User: Which surface of the growth inhibitor PemK, from Burkholderiales, does this 85-residue minibinder cover?

Target: MSATYWTPRPKPGDIVECRFPQQVGVPGPKDRPALVLQVEEAADDPAGSVVVVAYATSQNTTAVYPGEFVIDASAKTGLTKATKFDLVNHHRLPFDDAWFAPAPGKTPKHPRRGRLDLQDAVVKRKLQSAILEARSQPKAF

Starting binder: QLSYSLNGGSELDFKDAVASIIKEAKKVVATGSKNPELHRNILIRMARANDRVDDDGDDGISAEERAFYKRFKRLFKEFKKLYLQ

This is the structural model for those sequences.
Amino acid sequence: MSATYWTPRPKPGDIVECRFPQQVGVPGPKDRPALVLQVEEAADDPAGSVVVVAYATSQNTTAVYPGEFVIDASAKTGLTKATKFDLVNHHRLPFDDAWFAPAPGKTPKHPRRGRLDLQDAVVKRKLQSAILEARSQPKAF
Amino acid sequence: QLSYSLNGGSELDFKDAVASIIKEAKKVVATGSKNPELHRNILIRMARANDRVDDDGDDGISAEERAFYKRFKRLFKEFKKLYLQ
């Protein structure tokens, strides 16, 4: 079975529906929001992308550790609950239909749920602080 | 502008990463470590793993994996009692 790259290419700050892995090389069993941190052109197809994505959860959003930040639900982000992003927990994945699911209710079909409001200085500072903190944390998984 | 570089890490299955954290935590307890920075490092790593265990839930994992994560959560509670201020 071959996978097909999603187009258009996402941008850093986009929030996408991801089959975030639990096992190396295996798409995860549960679709979840993930934050796009980096975007590269795919080596085998200039129209395709490879992305670095950070883990997201709505669990335990009152406990924020170094490399994490919380964003409230909004239409712009496409998040329905307060969501904690963990930048220490990131993966480099091909932006294709094996690893990324279409976001609910999007036409045409695409994994993008929304994006961070990077014009909001508070959101920008949270993200920047989390990036710097993640660089200093040991990556366990 | 989200131009940045993140540290690379090992590509481990989540369960194996948790097993590694357990091994480190048990060694700290067994040796009677007095290194608060090491204790804090392990606590944070355990807390991140615990969030994911809570988020993933019990669906789609074996009884053996469920028991493994239960043991992890028990150790995390014990480690917090010993080393969290």

Expert: It covers the target's Q22 to V24 loop, a largely polar patch around Y55, N60 and Y65, and C-terminal residues including I131 and F141. All structures and binding outcomes here are computed, and none has been tested by experiment.

User: What does the binder swap L12D do?

Expert: L12, in the binder's opening loop, only grazes target V24. Predicted binding is about the same, so the starting design remains the current lead. The aspartate brushes V24 and F141, suggesting a position too peripheral for its charge to matter much.

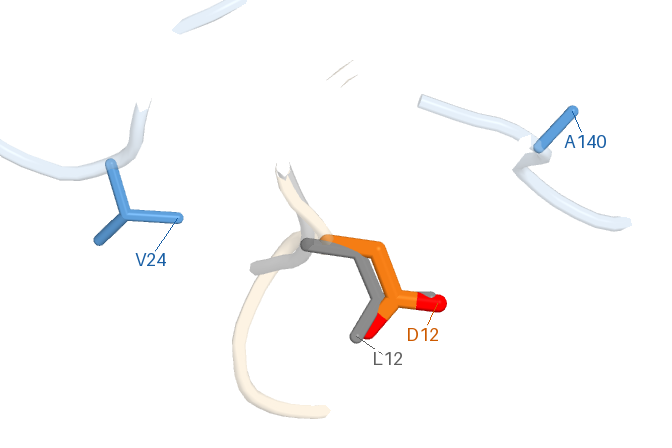
L12D near target V24 and A140, with the old side chain gray, the new one orange and target residues blue. Only one of the repeated predictions is pictured each time, with dashes for its possible hydrogen bonds; the text goes by what most predictions agree on, which may be fewer bonds.

User: And D13E, next door?

Expert: Binder D13 rests against target Q23 and hydrogen-bonds to the V24 backbone. The mutant comes out behind in the prediction. It has no reliable docked position, but since the charge is unchanged, glutamate may simply be too long for that bond.

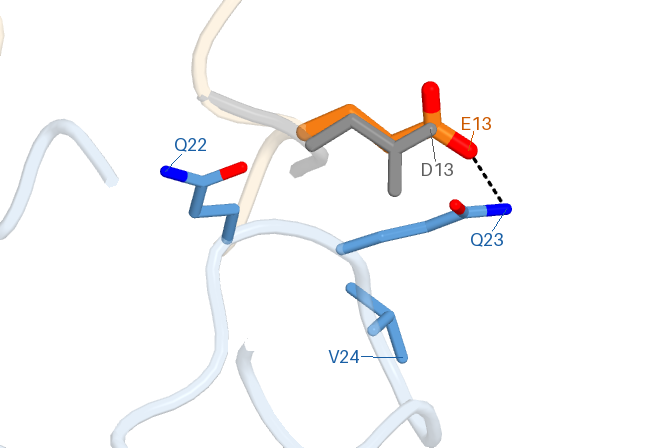
D13E beside target Q22, Q23 and V24.

User: How about S5L?

Expert: This loop serine has no lasting contact with the target. Computed binding holds roughly level, and the swap is not kept. Leucine skims target R135 while binder S10 meets F141, apparently adding little.

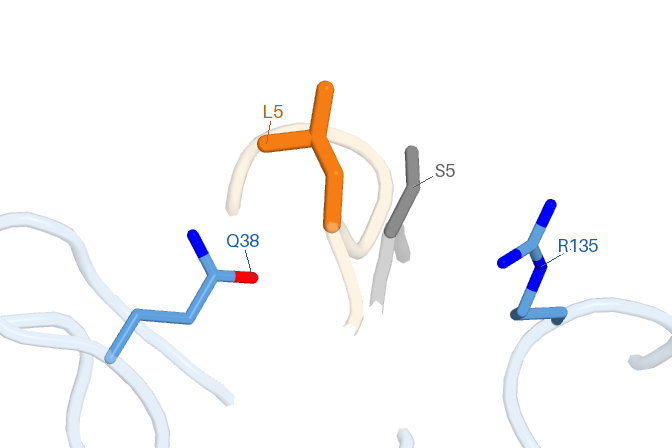
S5L with target Q38 and R135.

User: What happens with D51S, in the binder's second helix?

Expert: D51 hydrogen-bonds to target N60 and forms a salt bridge with K84, though it lies near the like-charged E68. The mutant is less likely to bind, by the model. Its placement is uncertain; plausibly, a short, neutral serine gives up more in attraction than it saves in repulsion.

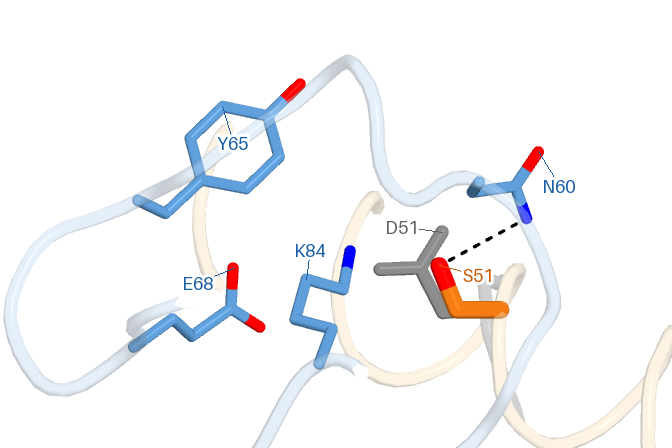
D51S among target N60, Y65, E68 and K84.

User: What about Y4F?

Expert: Binder Y4, in the opening loop, lies against target I131, and its backbone hydrogen-bonds to Q38. This mutant comes out ahead in the prediction and becomes the current lead. Phenylalanine settles on target L37 without the Q38 bond, so a ring with no hydroxyl may suit this nonpolar spot. Distant changes could also contribute: binder R48 gains a salt bridge to target E68, while binder D56 loses its bridge to R32.

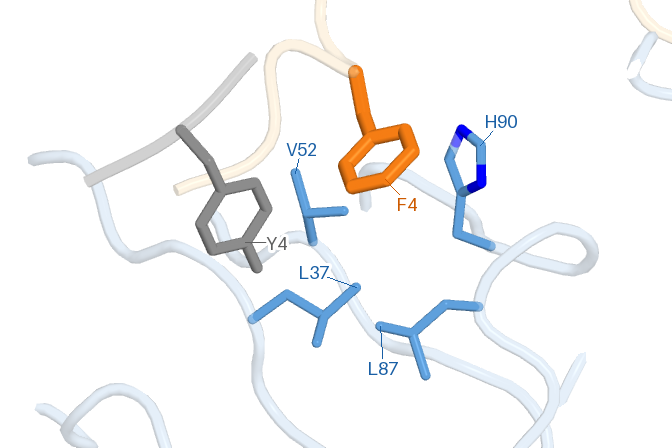
Y4F near target L37, V52, L87 and H90, with the old binder laid onto the new pose.

User: And E11P together with R40K?

Expert: Loop residue E11 lightly touches target V24, H91 and K139, and R40, in the second helix, grazes P66. Predicted binding is far weaker than for the current lead. Proline sits against target H91, and the lysine finds no steady partner. Proline may constrain the loop awkwardly, but the swaps' effects cannot be separated.

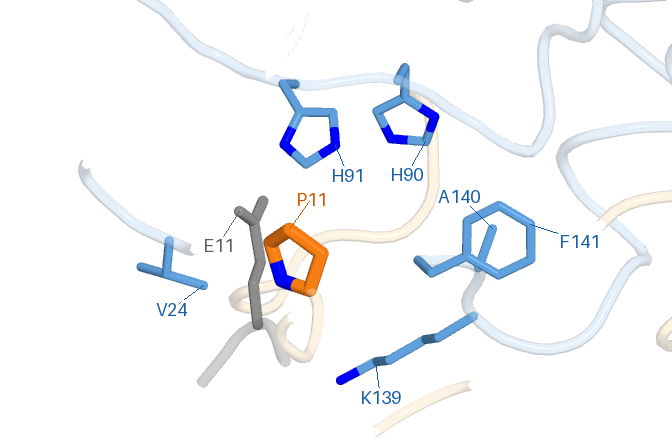
E11P with target V24, H91 and K139 among its neighbors.

User: What does D13Y do?

Expert: In the current lead, D13 still contacts target Q23 and bonds to the V24 backbone. Computed binding goes down sharply, and no dependable pose emerges. Taken with the glutamate mutant, this suggests that the site needs a short hydrogen-bond acceptor.

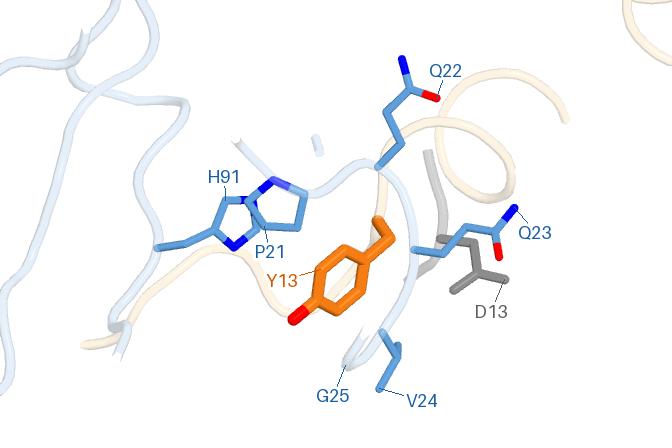
D13Y beside target P21 through G25 and H91.

User: How does F14Y fare?

Expert: F14, in the binder's first helix, leans on target Q22 and F141 and shares a backbone hydrogen bond with Q22. The mutant is predicted to bind more weakly. Tyrosine preserves those contacts, so they do not explain the drop, though others rearrange around binder D51 to D56.

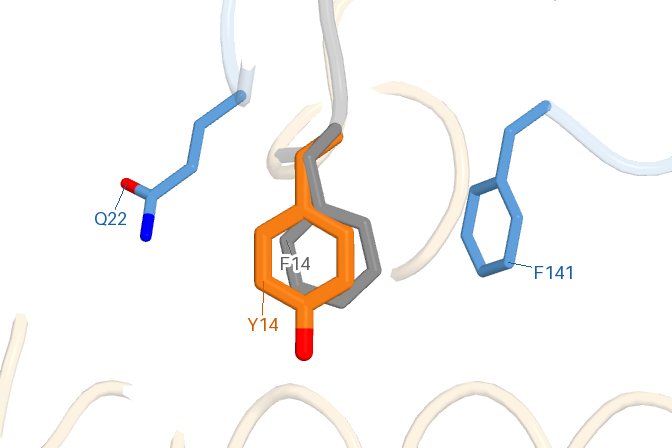
F14Y next to target Q22 and F141.

User: And A47M?

Expert: A47, in the second helix, sets its methyl group against target Y65. The mutant comes out far behind in the prediction, with no trustworthy placement. Methionine is probably too large for the space where the helix approaches that ring.

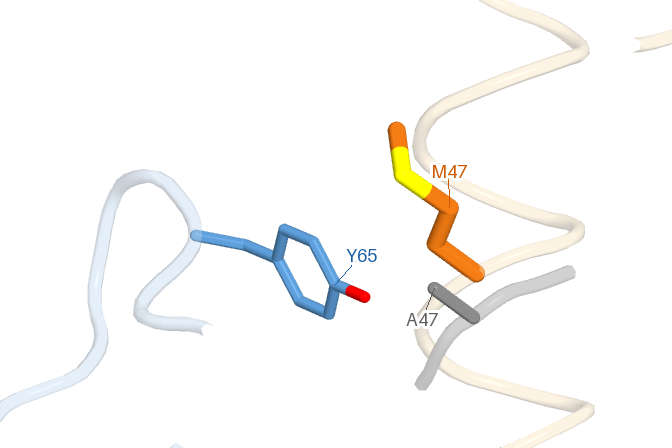
A47M beside target Y65.

User: What if Q1F and N41I come together?

Expert: Q1, at the binder's tip, has no stable contact, and N41, in the second helix, brushes target P138. By the model, this mutant is much less likely to bind. Phenylalanine reaches target P12 and L118, isoleucine holds on to nothing, and binder D55 loses packing against R32 and Y55. The new ring might pull the binder out of position, but either swap could be responsible.

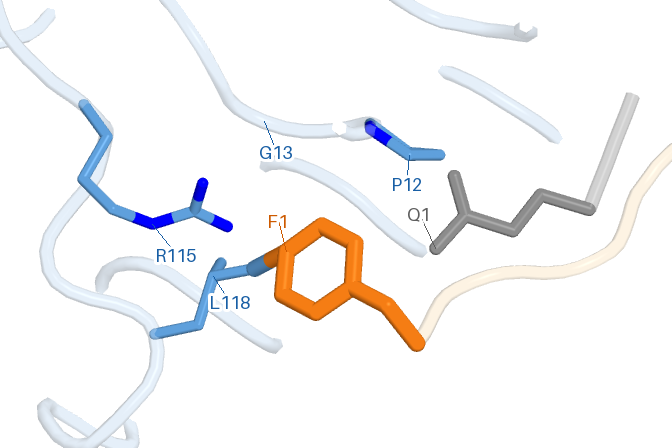
Q1F near target P12, G13, R115 and L118, with the old binder overlaid on the new pose.

User: How about I44Y with G60E?

Expert: I44, in the second helix, contacts target Y65, while G60, in the following loop, has no steady partner. Predicted binding is stronger, and both swaps join Y4F in the current lead. Tyrosine spans target Y65 and P66, binder R45 meets A140, and binder D54 hydrogen-bonds to target N60. Since binder E60 makes no lasting contact, broader aromatic packing is a plausible explanation, although neither swap is tested alone.

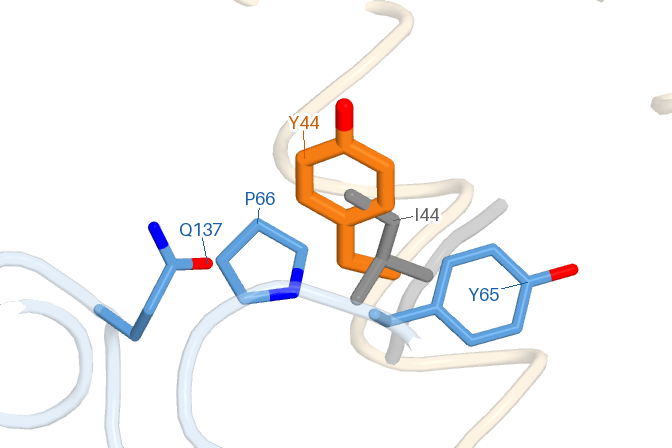
I44Y with target Y65, P66 and Q137.

User: What do R52K and D54P do together?

Expert: Both sit in the second helix. R52 lies against target Y55 and F141 and bonds to the P21 backbone; D54 touches Q59 and bonds to N60. Computed binding goes down. Lysine keeps arginine's partners and adds F20 and Q22, but proline leaves Q59 and N60 and only skims Q22. Lacking a backbone amide hydrogen, proline may distort the helix end, though lysine could share the blame.

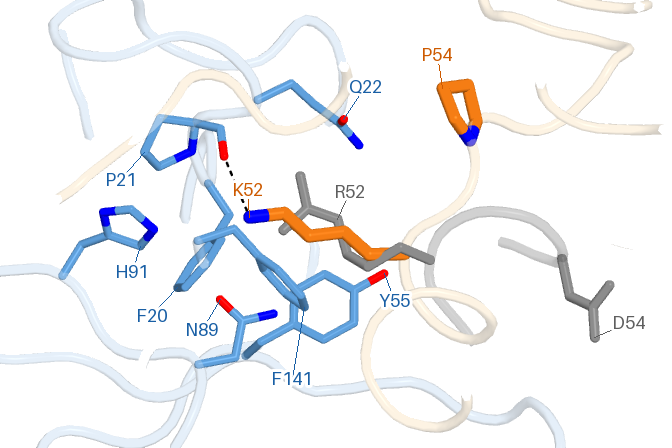
R52K and D54P with target residues including P21, Q22, Y55 and F141.

User: And S3V with R52Y?

Expert: Loop residue S3 grazes target R135, and R52 again engages P21, Y55 and F141. The mutant is predicted to bind more weakly than the current lead. Valine also just grazes R135, while tyrosine retains arginine's partners and adds Q22. Binder R45 moves from target A140 toward the like-charged K139. That repulsion, or the missing arginine charge, might matter, but neither swap is isolated.

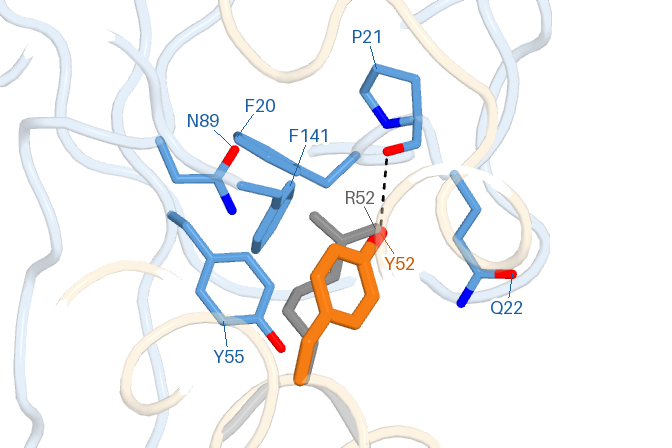
R52Y with target residues including P21, Q22, Y55 and F141.

User: What about D56L?

Expert: D56, just past the second helix, hydrogen-bonds to target Q22. The mutant is predicted to bind more tightly and becomes the current lead. Leucine itself hardly reaches Q22, but binder R52 gains a hydrogen bond to target H91, and binder E60 settles against P29 and K30. The benefit seems indirect: removing a charge from this acidic loop may let it rearrange.

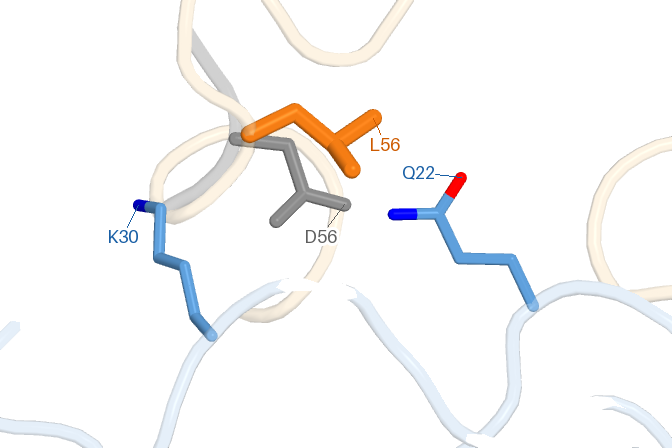
D56L near target Q22 and K30.

User: How does D54N compare?

Expert: Binder D54 rests on target Q59 and hydrogen-bonds to N60. The mutant comes out about even in the prediction, so the current lead stands. Asparagine keeps the Q59 contact without the N60 bond, suggesting that neither that bond nor the charge is essential.

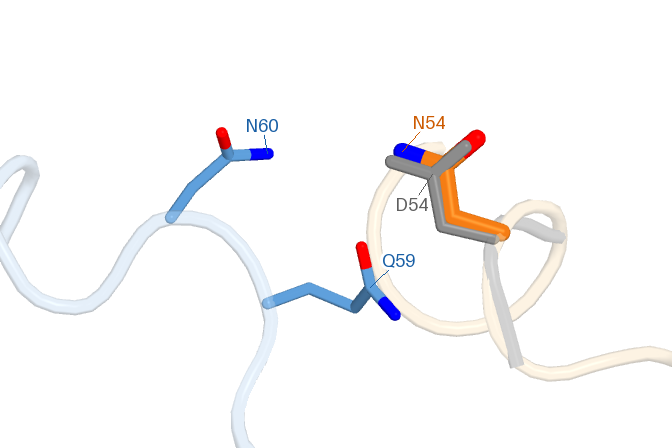
D54N beside target Q59 and N60.

User: And R45M with D54Y?

Expert: R45, in the second helix, touches target A140, and D54 meets Q59 and N60. Predicted binding is weaker. Methionine covers P138 and A140, and tyrosine keeps only Q59. Elsewhere, binder R48 trades its hydrogen bond to the target's P66 backbone for one to P138, and binder R52 loses its bond to H91. Those shifts may be the cost, and either swap could cause them.

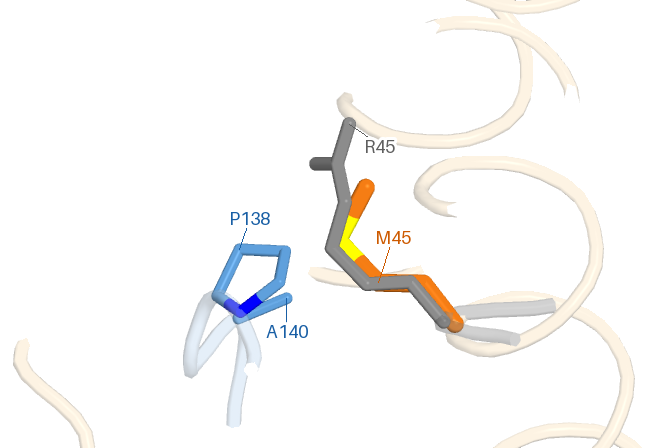
R45M next to target P138 and A140.

User: What does Q1Y with L56T do?

Expert: These binder loop residues make only glancing contact, Q1 with target K124 and L56 with Q22. Computed binding is essentially unchanged, and neither swap is kept. Tyrosine brushes target R135, and threonine skims Q22. This fits the idea that losing aspartate at position 56 matters more than gaining leucine, though the pairing leaves some doubt.

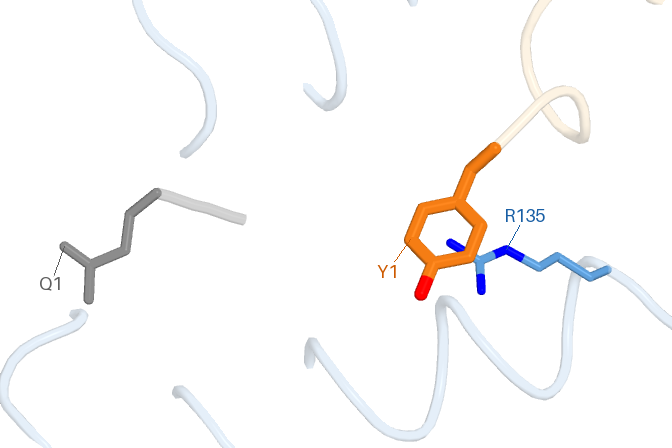
Q1Y near target R135, with the old binder superimposed on the new pose.

User: Which design is best overall?

Expert: The one carrying Y4F, I44Y, G60E and D56L, which comes out far ahead of the start in the prediction and has a confidently modelled interface.

Its sequence: QLSFSLNGGSELDFKDAVASIIKEAKKVVATGSKNPELHRNILYRMARANDRVDDLGDDEISAEERAFYKRFKRLFKEFKKLYLQ

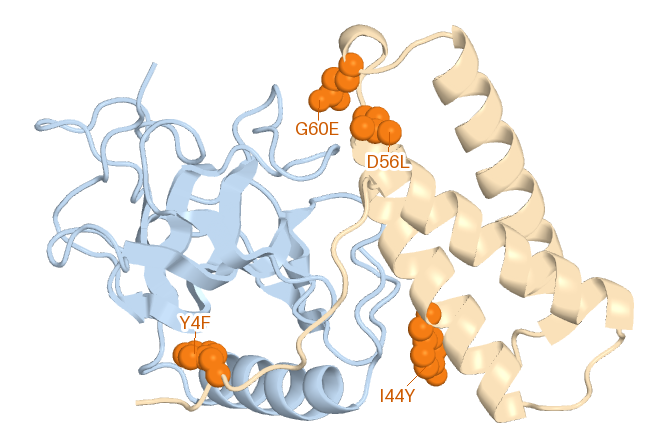
The whole final complex, with the target pale blue, the binder pale orange and side chains that differ from the start as orange spheres.

User: So what does this target want from a binder?

Expert: Near the binder's N-terminus, the predictions favor phenylalanine at position 4 against target L37 and I131, a short aspartate at 13 for the V24 backbone, and phenylalanine at 14 against Q22 and F141. Tyrosine does less well at both aromatic positions.

Along the second helix, they favor a small alanine at 47 against target Y65 and probably a broad aromatic at 44 over Y65 and P66. Aspartate suits position 51, facing target N60 and K84. Binder R48, R52 and D55 supply much of the remaining polar network and look worth keeping, though R48 and D55 are never varied and R52 changes only alongside other swaps. In the following loop, the predictions favor an uncharged residue at 56, with binder E60 reaching target K30.

Positions 5 and 12 appear tolerant, and 54 accepts asparagine. The predictions argue against longer side chains at 13, bulk at 47 and serine at 51, and, less certainly, against proline at 11 or 54.